The target is DBY00_08450, a UPF0102 family protein from Bacteroidota, and the sequence used here may be a single domain of it. Its binding site spans a helix, neighbouring strands and the C-terminal loop, and is approached by a helical minibinder of 82 residues.

Target sequence: MTIDEKKIISPSYALGIEGEDMAADYLSSSGYVILERRFRIHSIEIDIIASKGKELVFVEVKTRSSDFFASPESAVNVKKQKRMILAADYYVRERGIDAEIRFDIVSVVRNRDTEHISHIKNAFPPFV

Starting binder: YSEEKIKRVEELMKYLGVDEELIEKVIKLLKEGKIMLAQLKWLRRYLRSKEYKDKEKAKELLELIGELIKEAMEKAKAEKKQ

Predicted complex (target, then binder):
């Protein structure tokens, strides 16, 4: 099965890696510079860290087969939000970055008939 | 952080009409000494994105948050040199 620029039905859809690739491509085409992919610290992983202008953006990628979830914030539960905040704090402290910080969600909905990417900017405050 | 500085941050956030739930979370973390650099940087961005009518009070709040960020960055640098 061969992938092209629109829809795919492939074994890699189950892995979630293709969703991250699509999110990274979407962000790049939107003017973001991808700084990190699958950044790991301790047992925490940030899917994408990107920059645009003076903003540093920590991105969670959610790949789904439908878009009936209630809200973008509920797609990242409180426990996961807390872990993302800790990893982001470590990243900025270790790098001594003087940047504004944002937490985003990139939702990738794909199934055999649909491929849709939505970018939810500033999806949650780091106060949970 | 000093209790006087924390009290002033709370007063300014309330005066400017910042969401009460956000105020409670910020102040609790400041009082406990557990607020993170990432949280302070996010808060500064959030406050800068708002267009408050009382620009003098908003400027004072942003200056106080900037002081907290500077202190947190200096502490982080000291920890890396141990």
């Amino acid at each position: 099965m061969t992938i092209d620029e629109k829809k795919i039905i492939s074994p890699s859809y189950a892995l979630g890696i293709e969703g991250e690739d699509m999110a990274a491509d979407y962000l790049s085409s939107s003017g973001y510079v991808i700084l990190e992919r699958r950044f790991r610290i301790h047992s925490i992983e940030i899917d994408i860290i990107a920059s645009k202008g003076k903003e540093l953006v920590f991105v969670e990628v959610k790949t789904r087969s439908s878009d009936f979830f209630a809200s973008p914030e509920s797609a990242v539960n409180v426990k996961k939000q807390k872990r993302m905040i800790l990893a982001a704090d470590y990243y900025v402290r270790e790098r001594g970055i003087d940047a504004e910080i944002r937490f985003d969600i990139v939702s990738v909905v794909r199934n055999r008939d649909t491929e849709h990417i939505s970018h939810i900017k500033n999806a949650f405050p780091p106060f949970v | 952080y000093s209790e006087e500085k924390i009290k002033r941050v709370e007063e300014l956030m309330k005066y400017l009409g910042v969401d009460e739930e956000l105020i409670e979370k910020v102040i609790k973390l400041l009082k406990e000494g557990k607020i993170m650099l990432a949280q302070l940087k996010w808060l500064r961005r959030y406050l800068r994105s708002k267009e408050y009518k009382d620009k003098e009070k908003a400027k004072e709040l942003l200056e106080l948050i900037g002081e907290l960020i500077k202190e947190a960055m200096e502490k982080a640098k000291a920890e890396k040199k141990q």

On the target, the helix presents Asp89, Val92 and Arg93, the strands carry Glu55, Glu100 and Arg102, and the loop includes Pro126 and Phe127. All structures and outcomes here are computed predictions, with no experimental measurement behind them. Each trial makes substitutions in the parent, the best design so far, and is judged against it.

## Trial 1: I35Q and K41R

The binder's loop residue Ile35 grazes target Phe127. Lys41, in helix 3, hydrogen bonds to the Ile97 backbone, pairs with Asp98 and lies against Ile101. With I35Q and K41R, predicted binding falls sharply, and the parent stays. No reliable bound arrangement emerges, so the contacts cannot show which substitution is responsible.

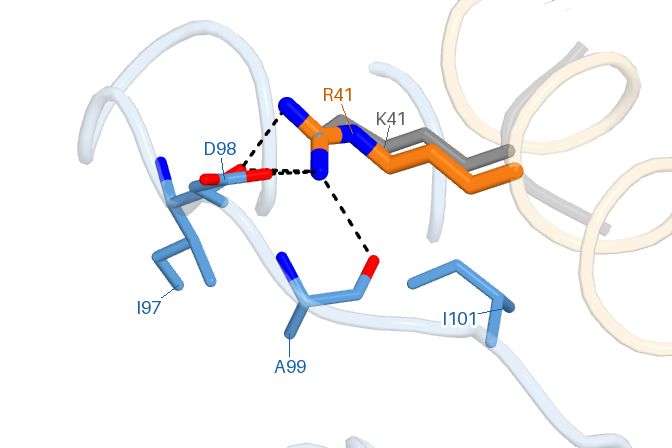
K41R near target Ile97, Asp98 and Ile101, with the old side chain gray, the new one orange and target residues blue. Each close-up shows one of several predicted models, with close polar atoms joined by dashes; the text goes by what most predictions agree on, which may be fewer bonds.

## Trial 2: R45Y

Arg45, in binder helix 3, forms a salt bridge with target Glu55 and touches Glu100, but also sits against the positive Arg102. The R45Y variant is predicted to bind more strongly and becomes the parent. Tyrosine touches the same residues and reaches Asn122. Binder Arg44 now pairs with Glu100, and Lys41 trades Asp98 for the Ala99 backbone. A neutral side chain probably preserves the packing while relieving repulsion from Arg102.

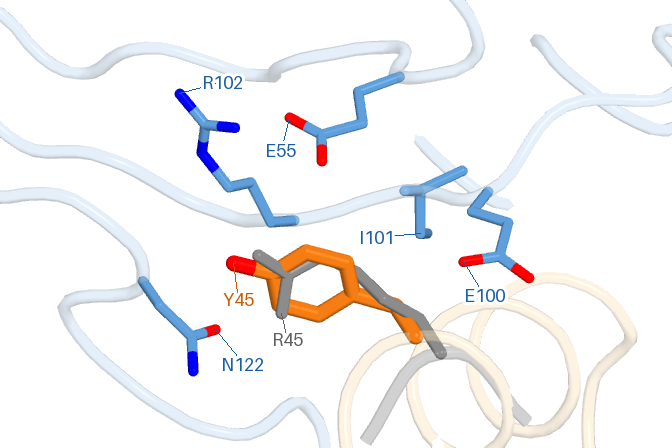
R45Y with target Glu55, Glu100, Arg102 and Asn122.

## Trial 3: A38S and A76N

Binder Ala38, in helix 3, nestles against target Ala88 and Asp89, with its backbone hydrogen bonded to the latter. Ala76, in helix 4, touches Arg93. Modelled together, A38S and A76N appear to impair binding and are dropped. Serine adds hydrogen bonding to Asp89 and asparagine to Arg93, while binder Arg44 loses its salt bridge and Tyr45 leaves Glu55. The new bonds may not repay the cost of taking polar groups out of water.

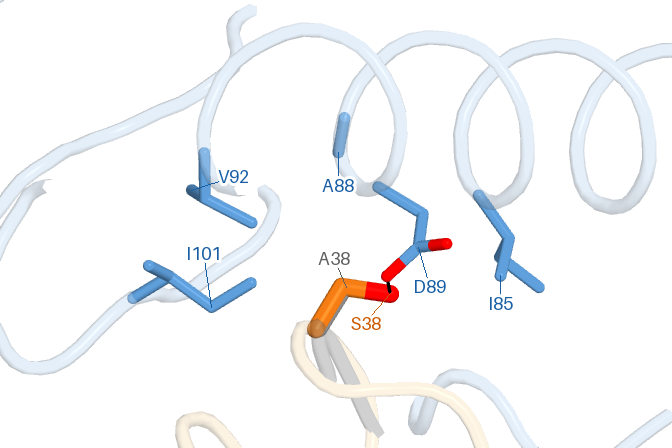
A38S with target Ala88, Asp89 and Val92.

## Trial 4: A38E

A38E alone replaces the binder's methyl group beside target Ala88 and Asp89. The predicted result is a large loss of binding, and the parent is retained. The complex cannot be modelled with confidence. Glutamate probably crowds this close approach and brings negative charge up against Asp89.

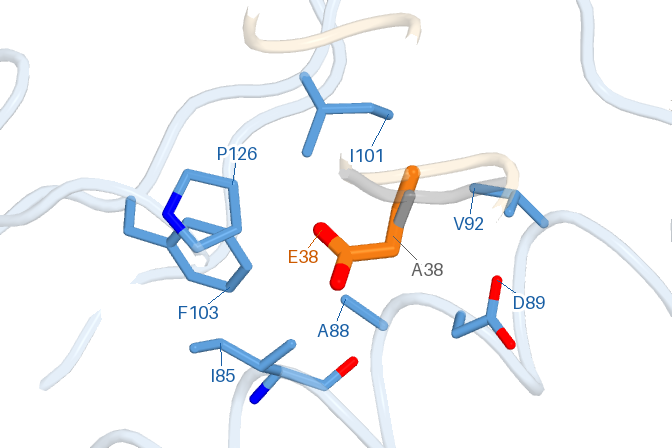
A38E with target Ile85, Ala88, Asp89 and Val92.

## Trial 5: V26A and K80R

Val26, in binder helix 2, rests against target Phe127, while Lys80, in helix 4, touches Glu94 and hydrogen bonds to its backbone. After V26A and K80R, the binder is expected to bind more tightly, and both are carried forward. Alanine still meets Phe127, and arginine shifts the hydrogen bond to the Arg93 backbone. Binder Ile35 settles against Phe127 and Met73 against Asp98. This suggests a closer overall fit, although neither substitution can be credited separately.

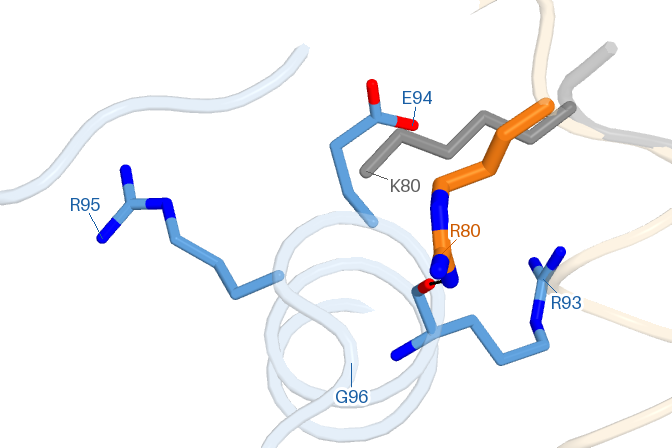
K80R with target Arg93 and Glu94.

## Trial 6: M36L

Met36, in the binder loop before helix 3, lies across target Ile85 and Asp89. With M36L, predicted binding is essentially flat, and the parent stays. The shorter leucine keeps Asp89 but loses Ile85, which suggests that the Ile85 contact contributes little.

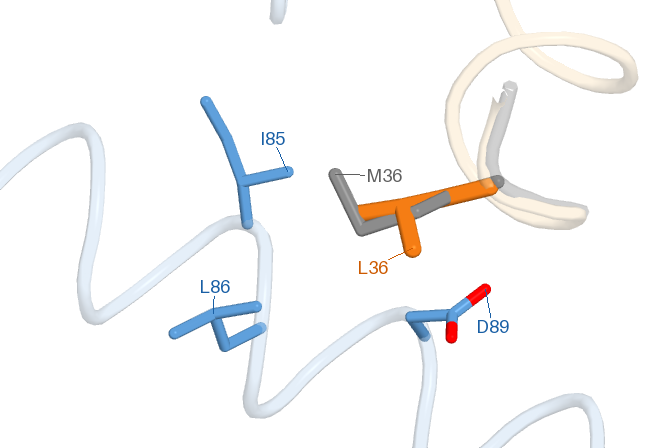
M36L with target Ile85, Leu86 and Asp89.

## Trial 7: M36L, R44K and M73R

M36L is now combined with R44K and M73R. In the parent, Arg44 of helix 3 forms a salt bridge with target Glu100, and Met73 of helix 4 touches Gly96 and Asp98. The variant's computed binding is on par with the parent's, so it is not adopted. Leu36 again loses Ile85, Lys44 touches Glu100 without a salt bridge, and Arg73 pairs with Asp98. The lost and gained charge pairs may offset each other.

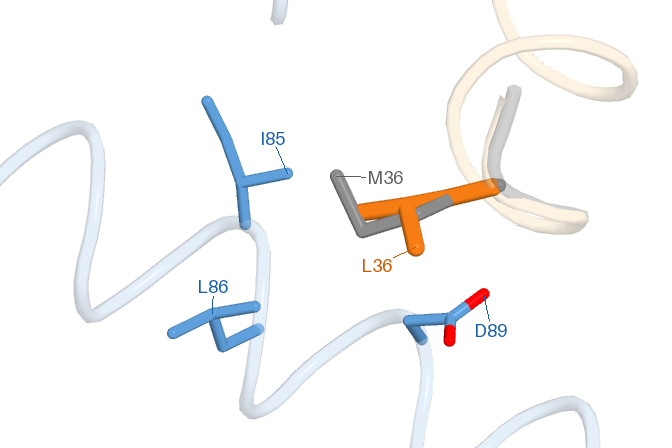
M36L with target Ile85 and Asp89.

## Trial 8: Y45L

Binder Tyr45 covers target Glu55, Glu100, Arg102 and Asn122. In the model, Y45L appears to leave binding unaffected, and tyrosine is kept. Leucine loses only Asn122. Neutral bulk therefore seems to matter more here than an aromatic ring or a hydroxyl group.

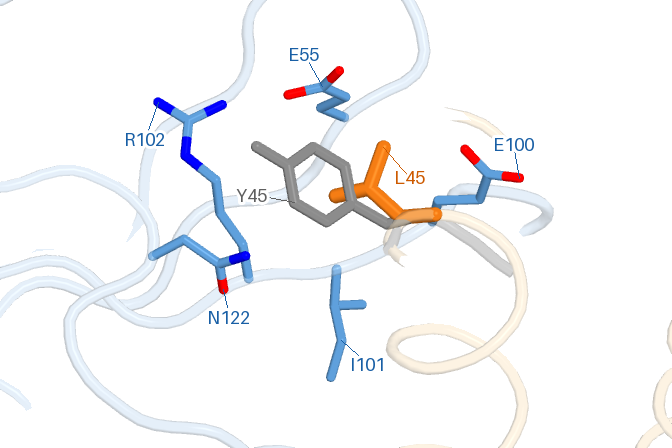
Y45L with target Glu55, Glu100, Arg102 and Asn122.

## Trial 9: A38V and R80Y

Binder Ala38 adjoins target Ala88 and Asp89, while Arg80 bonds to the Arg93 backbone and touches Glu94. For A38V with R80Y, the prediction is a loss of binding, and the parent stands. Valine reaches Val92, but tyrosine only brushes the target. Binder Trp42 leaves Ile101 and Arg102, and Lys41 swaps Ala99 for Asp98. The branched valine may displace helix 3, though the missing hydrogen bond at position 80 could also be responsible.

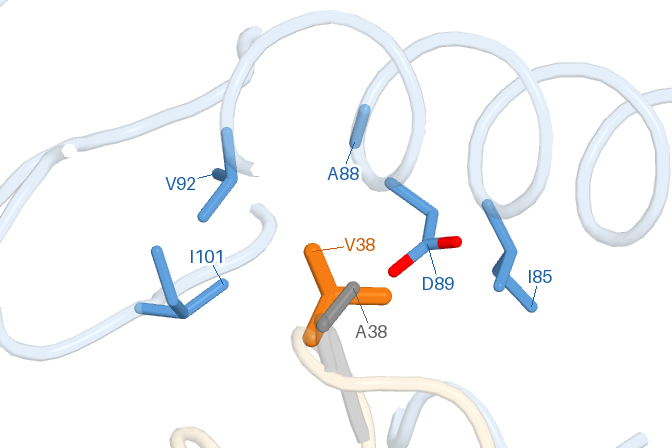
A38V with target Ala88, Asp89 and Val92.

## Trial 10: L22N

Leu22, in binder helix 2, is one of several side chains around target Phe127. After L22N, the binder is predicted to bind much as before, and leucine stays. Asparagine touches Pro125 instead, and binder Ile35 also slips off Phe127. The remaining neighbours probably cover the ring adequately.

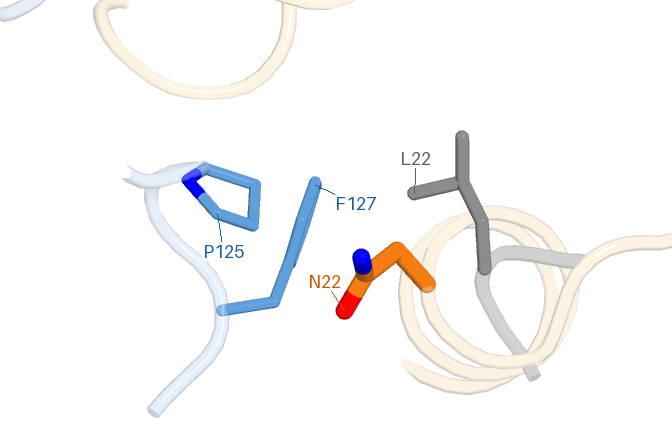
L22N with target Pro125 and Phe127.

## Trial 11: M73R

Binder Met73 lies against target Gly96 and Asp98. With M73R alone, predicted binding goes down, and the parent is unchanged. Arginine gives up that packing for a salt bridge with Asp98. The same exchange occurs in trial 7 without a net loss, so its value seems to depend on the rest of the binder.

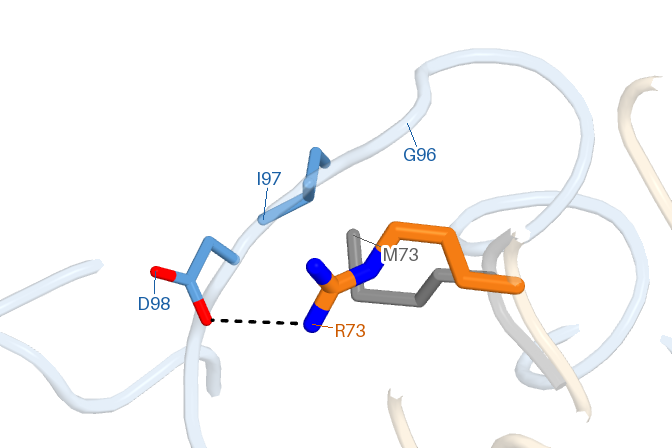
M73R with target Gly96 and Asp98.

## Trial 12: Y1P, R44K and M73R

The binder's N-terminal Tyr1 has no lasting contact with the target, Arg44 pairs with Glu100, and Met73 touches Gly96 and Asp98. The variant carrying Y1P, R44K and M73R has stronger predicted binding and becomes the parent. Pro1 likewise makes no lasting contact, while Lys44 and Arg73 behave as in trial 7. Binder Leu43 now reaches Phe127 and Arg48 gains a salt bridge with Glu55, although Arg80 leaves Glu94. These additions may account for the gain, but the contacts do not explain why this combination produces them.

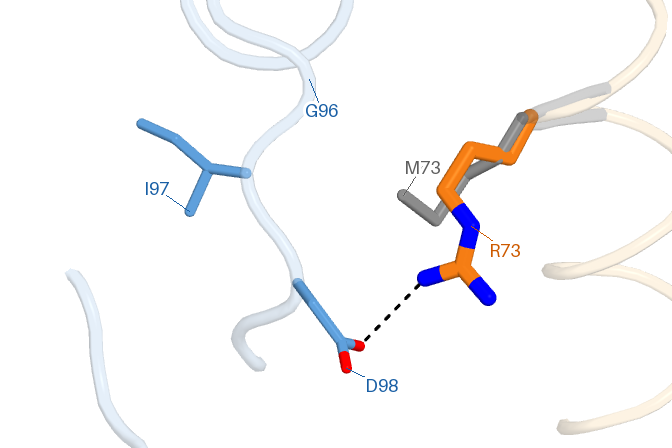
M73R with target Gly96, Ile97 and Asp98.

## Trial 13: I35L and Y46L

Binder Ile35 rests against target Phe127, and Tyr46, in helix 3, skims Asn122. I35L with Y46L appears to leave modelled binding unchanged and is not kept. Leu35 maintains the Phe127 contact, while Leu46 has no persistent partner. Binder Lys41 gains a backbone hydrogen bond with Ile101, and Met36 loses Ile85. Either aliphatic isomer seems to suit position 35, and position 46 appears peripheral.

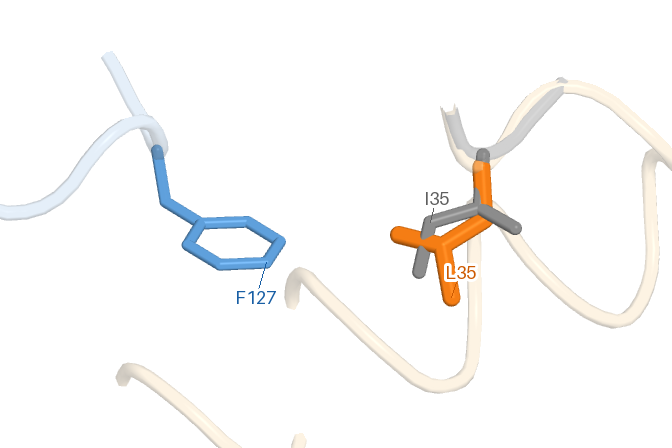
I35L with target Phe127.

## Trial 14: M36F and R48A

Binder Met36 touches target Ile85 and Asp89, while Arg48, in helix 3, forms salt bridges with Glu55 and Glu100. For M36F with R48A, the computed result is a large loss of binding, and both are discarded. Phenylalanine adds Leu86, but alanine no longer engages the target. Binder Leu43 leaves Phe127, and Lys44 leaves Glu100. Lost charge pairing may contribute, as may the ring's bulk, and the trial cannot separate them.

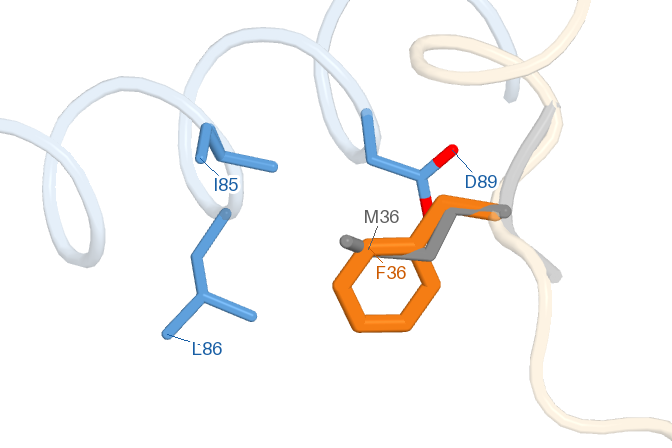
M36F with target Ile85, Leu86 and Asp89.

## Trial 15: L37F, K44E and Y46F

In binder helix 3, Leu37 lies against target Val92 and Arg93 and bonds to Asp89 through its backbone. Lys44 touches Glu100, and Tyr46 skims Asn122. After L37F, K44E and Y46F, the binder is expected to bind more loosely, so the parent remains. Phe37 keeps the leucine's contacts, Phe46 has no steady ones, and Glu44 places negative charge beside Glu100. Binder Lys41 abandons the Ile97 and Ala99 backbones and pairs with Asp98. Repulsion at position 44 is a plausible cause, though it is not isolated.

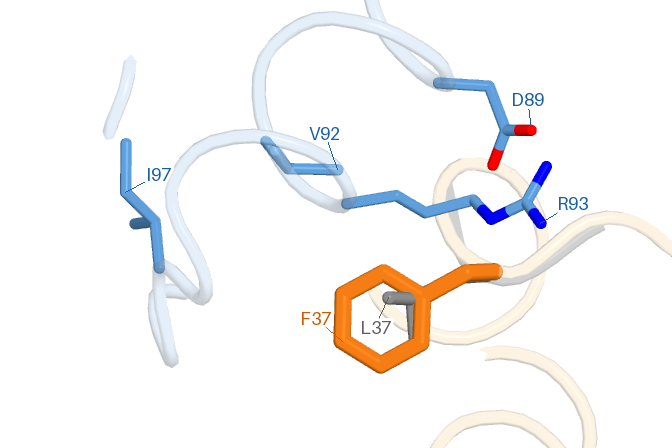
L37F with target Asp89, Val92 and Arg93.

## Trial 16: K41I and R48Q

Binder Lys41 touches target Val92 and Ile101 and bonds to the Ile97 and Ala99 backbones, while Arg48 pairs with Glu55 and Glu100. With K41I and R48Q, predicted binding is about level, and the parent stays. Isoleucine keeps only Ile101, glutamine disengages, and binder Trp42 and Leu43 lose contacts. New bonds from binder Lys44 and Tyr45 to Asp98 may compensate. The Arg48 salt bridges thus appear dispensable in this setting, so their loss may not fully explain trial 14.

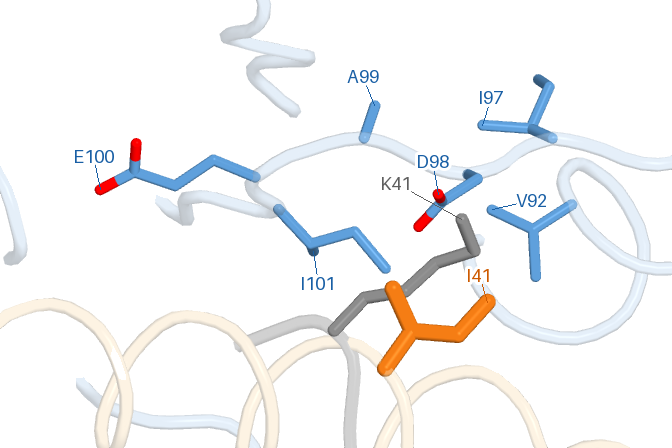
K41I with target Val92, Ile97, Ala99 and Ile101.

## Trial 17: K44S

Binder Lys44 touches target Glu100 without forming a salt bridge. The K44S variant's predicted binding matches the parent's, and lysine is retained. Serine keeps the contact and adds a hydrogen bond to Glu100, suggesting that this position does not require a positive charge.

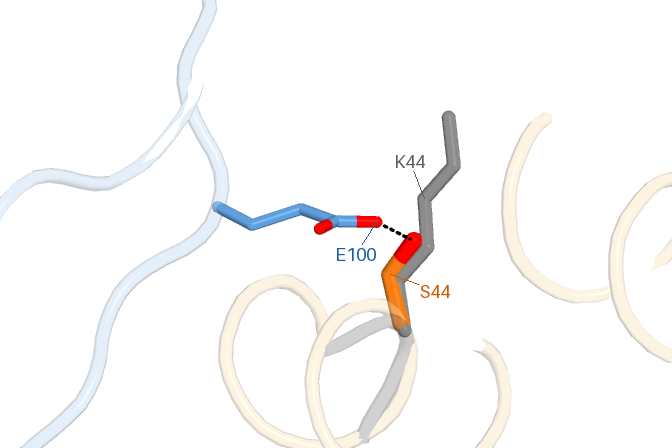
K44S with target Glu100.

## Trial 18: Q39D, Y45A and R80Y

Gln39, in binder helix 3, touches target Pro126 and Phe127 and bonds to the Pro126 backbone. Tyr45 covers the strand surface around Arg102, and Arg80 bonds to the Arg93 backbone. Modelled together, Q39D, Y45A and R80Y appear to impair binding severely and are dropped. Asp39 bonds to the Phe127 backbone instead, Ala45 retains only Glu100, and Tyr80 disengages. Binder Lys25 loses its hydrogen bond to Phe127, and Ile35 leaves the ring. Weakening several regions at once probably explains the size of the loss.

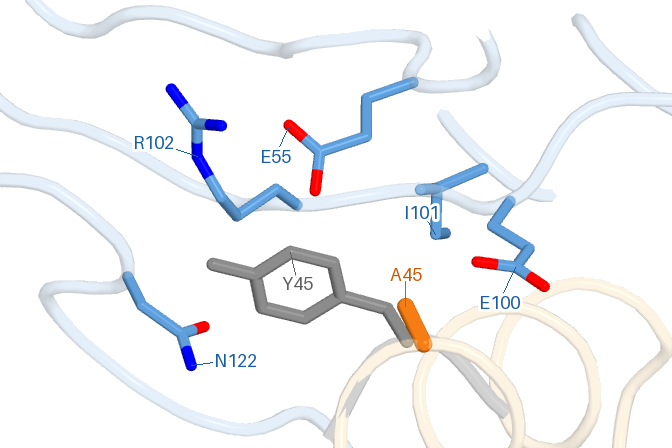
Y45A with target Glu55, Glu100, Arg102 and Asn122.

## What the target wants from a binder

The best design is the variant from trial 12, which carries Y1P, V26A, R44K, R45Y, M73R and K80R. Its complex is modelled with confidence, and its predicted binding is far better than that of the starting binder.

Final binder: PSEEKIKRVEELMKYLGVDEELIEKAIKLLKEGKIMLAQLKWLKYYLRSKEYKDKEKAKELLELIGELIKEAREKAKAERKQ

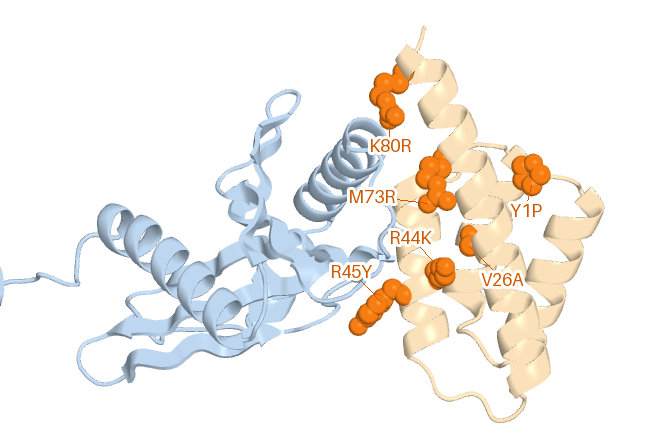
The final complex, with the target pale blue, the binder pale orange and side chains that differ from the start as orange spheres.

The predictions favor an interface carried by binder helix 3. Against the target helix, they favor a small alanine at position 38, with the backbones of Leu37 and Ala38 bonded to Asp89. Methionine or leucine serves at position 36. Over the strands, position 45 suits a sizeable neutral residue, tyrosine or leucine, beside target Arg102.

Target Phe127 is enclosed by largely nonpolar contacts from binder positions 22, 25, 26, 29, 35, 39, 42 and 43, with some tolerance at 22 and 35. Trp42 links this loop to the strands, although it is never itself substituted.

The target's acidic Glu55, Asp98 and Glu100 are met by binder Lys44, Arg48 and Arg73, while Lys41 and Arg80 bond to the target backbone. Several of these residues appear replaceable, and an added salt bridge does not guarantee better predicted binding.

The predictions most clearly disfavor glutamate at position 38, and they prefer a neutral residue to arginine at 45. On evidence from combined substitutions only, they also argue against serine or valine at 38, negative charge at 44, alanine at 45 and tyrosine at 80.